# Fitting a minibinder to a helix of an OsmC family protein

A helix rich in alanine and glycine offers a binder few large side chains to grip. The site considered here, on an OsmC family protein from Corynebacterium, centres on such a helix, with acidic residues at one end. The chemical problem is to cover a low, nonpolar surface while accommodating the charges beside it.

Target sequence: MEEHLLAAVAGCSAVDVDIVTSRRAEPESFEVHVEGDRVSEDGASRLSEVRVGFDLSFPDTPEGNQARKLGDNLIRISHEKDCTVSRTVENPTRVKFSNDSKWLPCVFARHAVSLRG

Starting binder, 68 residues: SLSKEFRKLFQYPAEKLGFLIERVGGSEKMLKKFEKLRRALNEPSGDMSEIVEDFFEVFREIREKRRR

This is the structural model for those sequences.
């Protein structure tokens, strides 16, 4: 179950980064790495940190060199623009439970995902 | 179902992927895989691992088409 949350963060982030970076230059390779750590607090566990890393390569062209130079700034801008999944994870988000006769138990595990775009 | 809330989280990235497909002029194969993904997101019995795999495969296909 935790891998699904990590995958959602990676998917949202990958599209956002692609939108911003591809306007400057098309990367030759596009890899997304996502991982999270589980912590136990007062008998419960949660993800304490979600890390999304990008490994992009750009061609040796004026546009590609510009994109490479701006790399970290482009990733930061894409994160700020509107990543609903990242914002949901980064903020205290209220979760409500109800008994609708369909309620199922929760499952958790440590997970790391590496994805190629 | 157990994955109901996670499926909702994936609706937003899926909509963004649809926008990219339109911009690149998606192939019939790409559109069929995207439609499969969208239907699976709306089904309680859908397999989230398969949905994620299909998402990133379509994403790679979009990038590949732009490079041509």
């Amino acid at each position: 179950m935790e891998e699904h949350l990590l995958a959602a963060v990676a998917g949202c982030s990958a599209v956002d980064v692609d939108i911003v970076t591809s306007r400057r230059a098309e990367p030759e390779s596009f890899e997304v790495h996502v991982e999270g750590d589980r912590v136990s607090e007062d008998g419960a566990s949660r993800l304490s940190e979600v890390r999304v890393g990008f490994d992009l390569s750009f061609p040796d062209t004026p546009e590609g060199n510009q994109a490479r130079k701006l790399g970290d700034n482009l990733i930061r801008i894409s994160h700020e623009k509107d990543c609903t999944v990242s914002r949901t994870v980064e903020n205290p988000t209220r979760v409500k439970f109800s008994n609708d006769s369909k309620w199922l138990p929760c499952v958790f595990a440590r997970h790391a995902v590496s994805l190629r775009g | 179902s157990l994955s109901k809330e996670f499926r909702k989280l994936f609706q937003y990235p899926a909509e963004k992927l649809g926008f990219l497909i339109e911009r690149v002029g998606g192939s019939e194969k790409m559109l069929k895989k995207f439609e499969k993904l969208r239907r699976a997101l709306n089904e309680p019995s859908g397999d989230m691992s398969e949905i994620v795999e299909d998402f990133f495969e379509v994403f790679r296909e979009i990038r590949e088409k732009r490079r041509r």

All structures and effects described here come from a computational model and remain unverified by measurement. Each mutant is built from, and compared with, the best design so far, called the reference. Its edits carry forward only if it becomes the new reference. Edited residues belong to the binder, and the residues they touch belong to the target.

## 1. Leu9 to Ile

Leu9, in the binder's first helix, rests against target Ala8. Against the reference, Leu9 to Ile likely ties on binding. Isoleucine only grazes target Val85, which suggests that leucine's exact fit matters little. The starting design remains the reference.

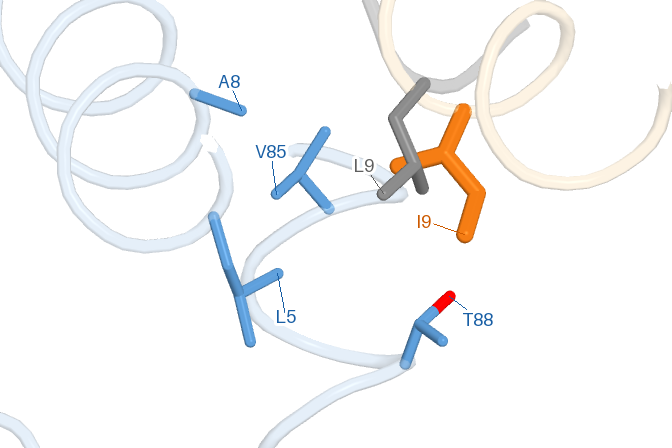
Leu9 to Ile near target Leu5, Ala8, Val85 and Thr88, with the old side chain gray, the new one orange and target residues blue. Each close-up shows one of several predicted models, with close polar atoms joined by dashes; the text goes by what most predictions agree on, which may be fewer bonds.

## 2. Phe55 to Leu

Phe55, in the third helix, covers target Gly11 and Val15. The predicted binding outcome, with the reference as the point of comparison, is a loss. The model cannot place this mutant reliably. Glycine has no side chain, so reaching it may require the larger ring.

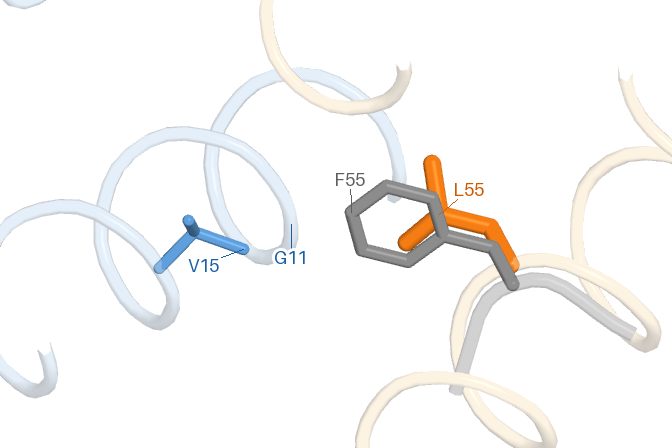
Phe55 to Leu beside target Gly11 and Val15.

## 3. Ser3 to Asp, Lys8 to Arg and Phe59 to His

In the first helix, Ser3 brushes target Met1 and Lys8 has no lasting partner. Phe59, in the third, meets target Ala14, Val15, Asp18, Phe30 and Gly117. For this mutant, predicted affinity rises sharply, and it becomes the reference.

Asp3 and Arg8 engage no more than their predecessors. His59 keeps Ala14, Asp18 and Phe30 and adds a hydrogen bond to Asp18. A polar ring plausibly suits this border between nonpolar and acidic surface, although the gain cannot be assigned to any one edit.

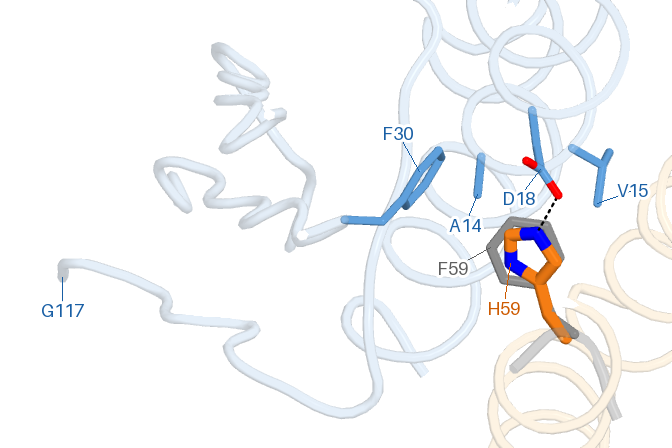
Phe59 to His among target Ala14, Val15, Asp18, Phe30 and Gly117.

## 4. Phe55 to Leu in the new reference

Phe55 still lies across target Gly11 and Val15. Against the reference, the leucine mutant likely loses on binding. Leu55 gives up Val15 and scarcely reaches Gly11, supporting the inference that this low spot needs a larger side chain.

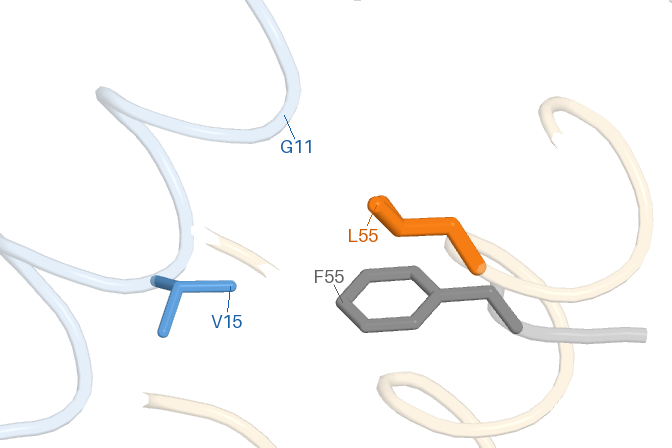
Phe55 to Leu over target Gly11 and Val15.

## 5. Arg63 to Leu

Arg63, in the third helix, touches target Asp18 and Phe30, having lost its original salt bridge to Glu26 in mutant 3. The predicted outcome for binding is a gain over the reference, which this mutant replaces.

Leu63 retains Phe30. Leucine can probably cover that ring without the cost of stripping water from an unpaired charge. Elsewhere, binder Tyr12 gains a hydrogen bond to target Asp16, while binder Lys16 loses its salt bridge there.

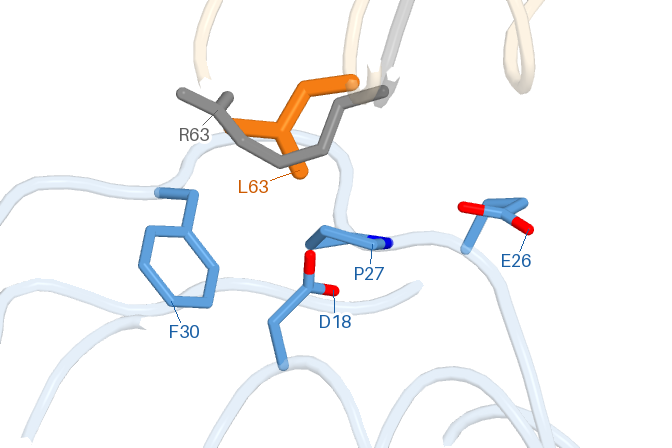
Arg63 to Leu near target Asp18, Glu26, Pro27 and Phe30.

## 6. Glu5 to Met

Glu5, in the first helix, touches target Leu5 and hydrogen bonds to the backbone of Glu90. For the methionine mutant, modelled affinity falls relative to the reference. Met5 holds neither contact, so a polar side chain may suit this edge better than a hydrophobic one.

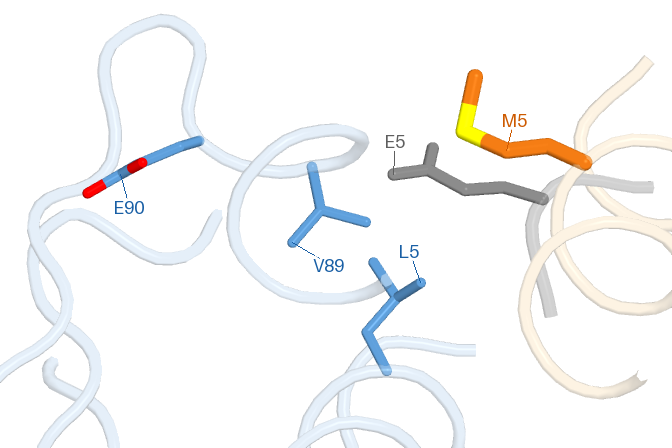
Glu5 to Met near target Leu5, Val89 and Glu90.

## 7. Tyr12 to Met, Leu20 to Met and Arg68 to Gln

In the first helix, Tyr12 touches target Cys12 and hydrogen bonds to Asp16, while Leu20 meets Val15 and Ile19. The terminal Arg68 has no regular partner. Against the reference, this mutant likely ties on binding.

Met12 disengages, Met20 adds target Asp18 to leucine's contacts, and Gln68 stays free. Binder Lys16 recovers its salt bridge to target Asp16, perhaps compensating for the missing tyrosine.

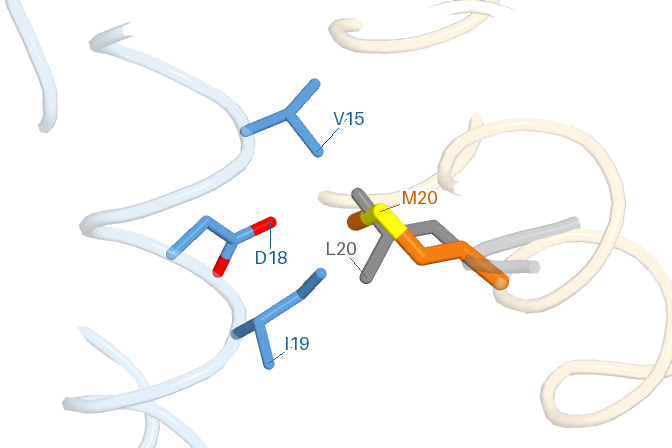
Leu20 to Met beside target Val15, Asp18 and Ile19.

## 8. Phe6 to Ala

Phe6, early in the first helix, leans on target His4. Compared with the reference, the computed binding outcome is a gain, and this mutant takes its place.

Ala6 touches both His4 and Leu5. Binder Asp3 now hydrogen bonds to target His4 and the Met1 backbone, and binder Leu9 regains target Ala8. Removing the ring probably lets this end of the helix settle closer.

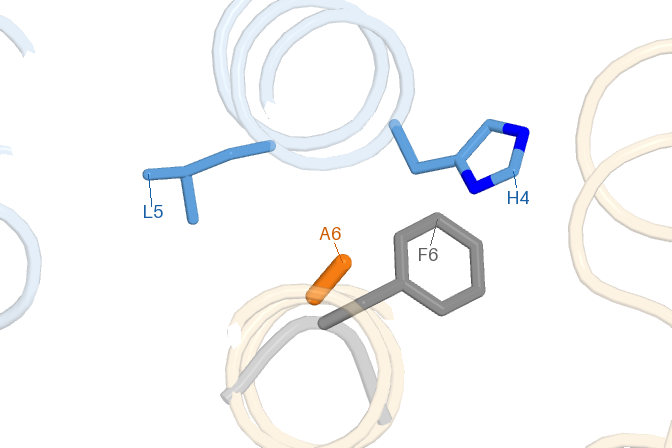
Phe6 to Ala beside target His4 and Leu5.

## 9. Phe10 to Leu

Phe10, one turn further along, covers target Ala7 and Ala8. For the leucine mutant, predicted affinity stays level with the reference. Leu10 keeps only Ala8, yet a smaller nonpolar group apparently suffices.

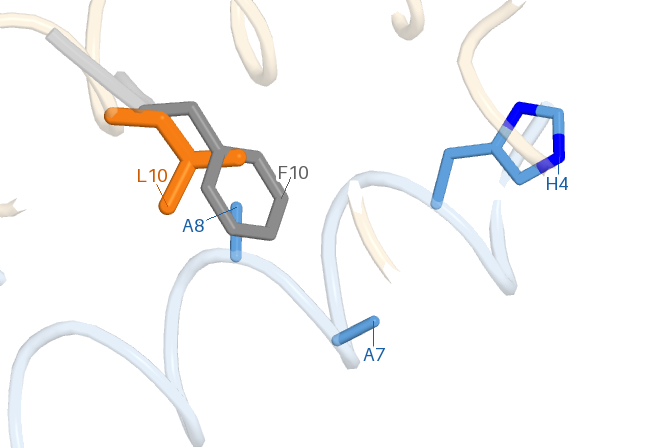
Phe10 to Leu near target His4, Ala7 and Ala8.

## 10. Val52 to Thr

Val52, in the third helix, sits against target Ala7. Against the reference, Val52 to Thr likely ties on binding. Threonine preserves the contact, presumably because it shares valine's branched shape.

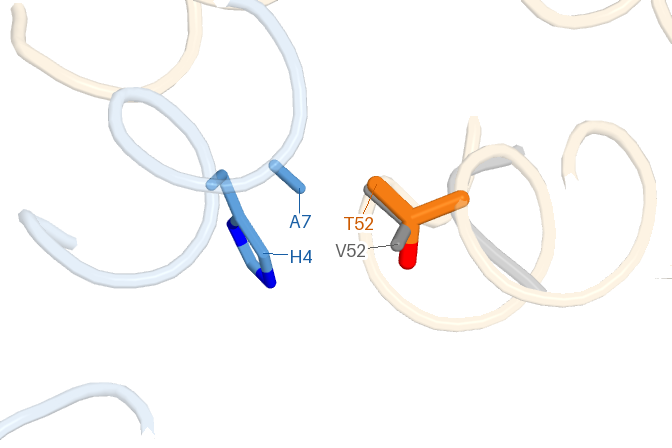
Val52 to Thr near target His4 and Ala7.

## 11. Pro13 to Ala

Pro13, in the first helix, lies against target Gly11 and Cys12. Set beside the reference, the predicted binding outcome is a wash. Ala13 retains Cys12, suggesting that a compact residue serves without proline's ring.

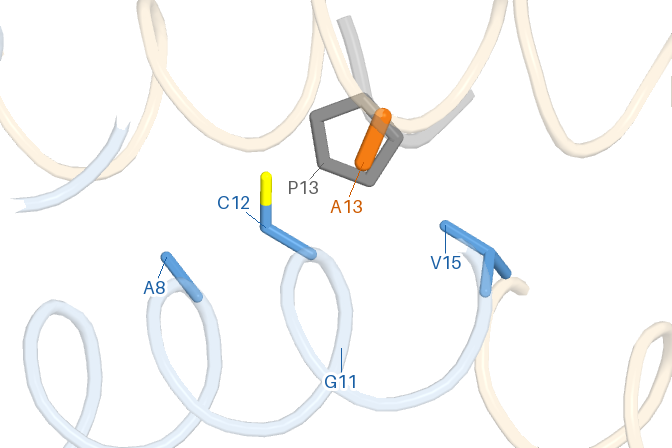
Pro13 to Ala near target Ala8, Gly11, Cys12 and Val15.

## 12. Tyr12 to Ile, Phe19 to Gly and Phe56 to Ser

Tyr12 contacts target Cys12 and Asp16, and Phe19, also in the first helix, touches Ile19. Phe56, in the third, spans target Ala7, Ala10, Gly11 and His111. For this mutant, predicted affinity falls far below the reference.

No dependable binding arrangement emerges. Since mutant 7 tolerates losing Tyr12, suspicion falls on serine uncovering the nonpolar patch and glycine destabilizing its helix, but neither edit is tested alone.

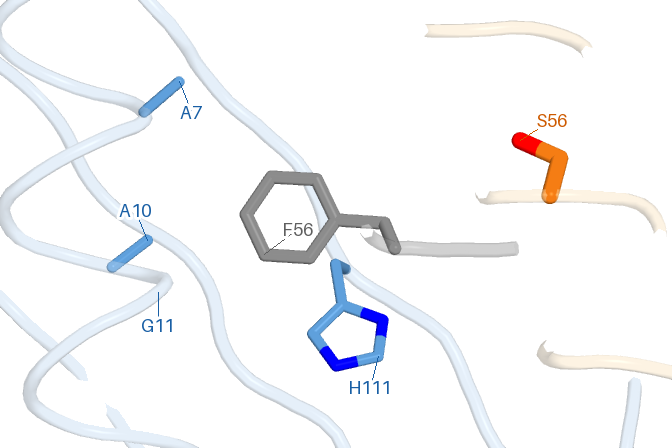
Phe56 to Ser near target Ala7, Ala10, Gly11 and His111, with the mutant laid onto the reference's pose.

## 13. Leu9 to Ile, Leu20 to Met and Leu31 to Ile

Leu9 now touches target Ala8 and Thr88, and Leu20 meets Val15, Asp18 and Ile19. Leu31, in the second helix, lies outside the interface. Against the reference, this mutant likely ties on binding. Ile9 and Met20 keep the same partners and Ile31 gains none, as might be expected of conservative hydrophobic exchanges.

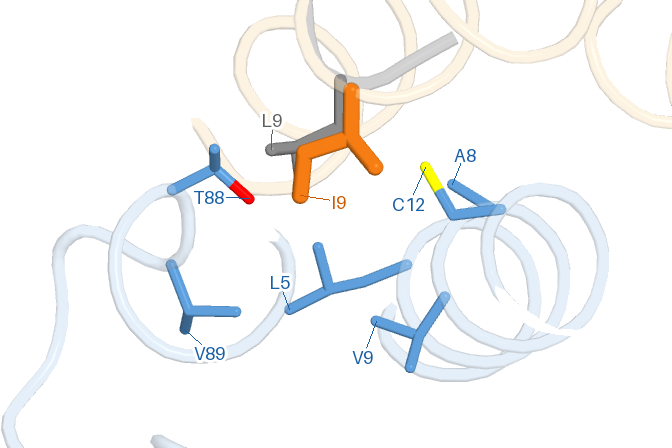
Leu9 to Ile among target Leu5, Ala8, Val9, Cys12, Thr88 and Val89.

## 14. Phe10 to Tyr

Phe10 lies over target Ala7 and Ala8. The modelled binding outcome, relative to the reference, is a loss. Tyr10 keeps both contacts and adds hydrogen bonds to their backbone, so the contacts alone do not explain the result. Because leucine is tolerated, the cost may lie in burying a hydroxyl against a helix whose backbone is already hydrogen bonded.

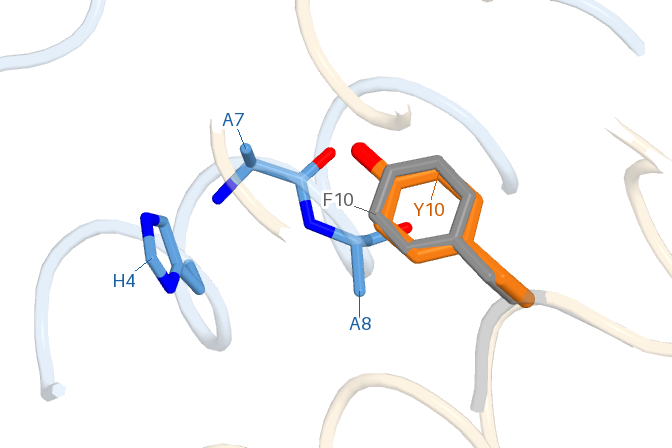
Phe10 to Tyr near target His4, Ala7 and Ala8.

## 15. Ala6 to Lys, Leu9 to Arg and Glu64 to Asp

Ala6 meets target His4 and Leu5, Leu9 meets Ala8 and Thr88, and Glu64, in the third helix, touches Phe108. For this mutant, computed affinity drops steeply from that of the reference.

Lys6 and Asp64 hold no contacts, Arg9 only skims target Thr84, and binder Leu2 and Asp3 lose target Met1. Long, charged side chains probably fit poorly against this largely nonpolar stretch, although the edits' effects cannot be separated.

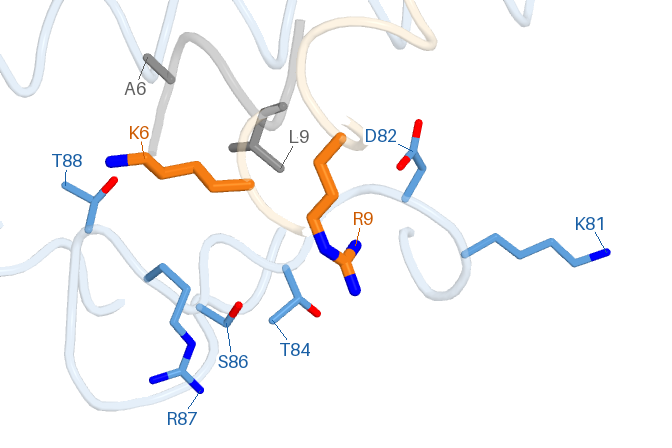
Leu9 to Arg and Ala6 to Lys with target Lys81, Asp82, Thr84, Ser86, Arg87 and Thr88, the old binder laid onto the new pose.

## 16. Glu5 to Leu, Phe55 to Leu and Arg67 to Ala

Glu5 touches target Leu5, Phe55 covers Gly11 and Val15, and Arg67, ending the third helix, meets Phe108. Against the reference, this mutant likely loses on binding by a wide margin.

Binder Leu5 and Ala67 leave the interface, and Leu55 only grazes Gly11. Phe55 to Leu is unfavorable alone and probably contributes, while the other edits may deepen the predicted loss.

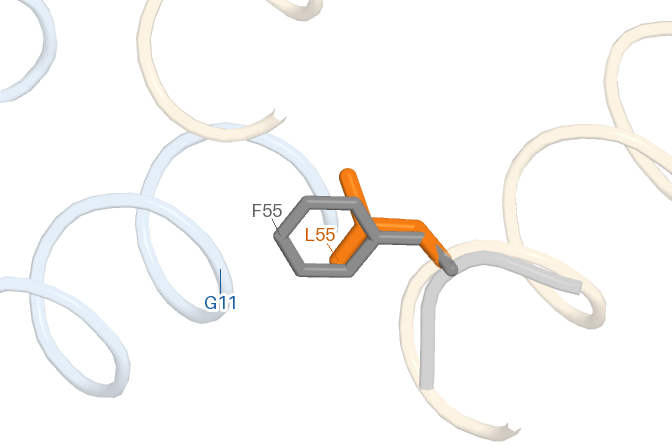
Phe55 to Leu near target Gly11, with the old binder laid onto the new pose.

## What the target wants from a binder

Mutant 8 is the best design overall, carrying Ser3 to Asp, Phe6 to Ala, Lys8 to Arg, Phe59 to His and Arg63 to Leu. It is predicted to bind far better than the starting design, with a confidently modelled interface.

Final binder: SLDKEARRLFQYPAEKLGFLIERVGGSEKMLKKFEKLRRALNEPSGDMSEIVEDFFEVHREILEKRRR

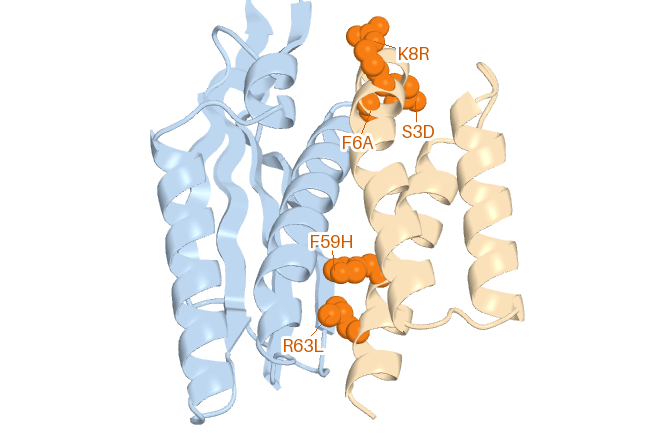
The final complex, with the target pale blue, the binder pale orange and side chains that differ from the start as orange spheres.

The predictions favor broad nonpolar cover around target Gly11, supplied by binder Phe55 and, on less direct evidence, Phe56. Toward the acidic end, they favor leucine at binder position 63 against target Phe30, and the best design pairs binder His59 with target Asp18 and binder Arg66 with Asp18 and Glu26. At the other end, they favor a small residue at binder position 6, letting Asp3 reach target His4, and glutamate at position 5.

Binder positions 9, 10 and 20 appear to accept alternative hydrophobic residues, position 13 alanine, and position 52 threonine. The predictions argue against shrinking Phe55, adding a hydroxyl at position 10 and, more tentatively, placing long charged side chains at positions 6 and 9.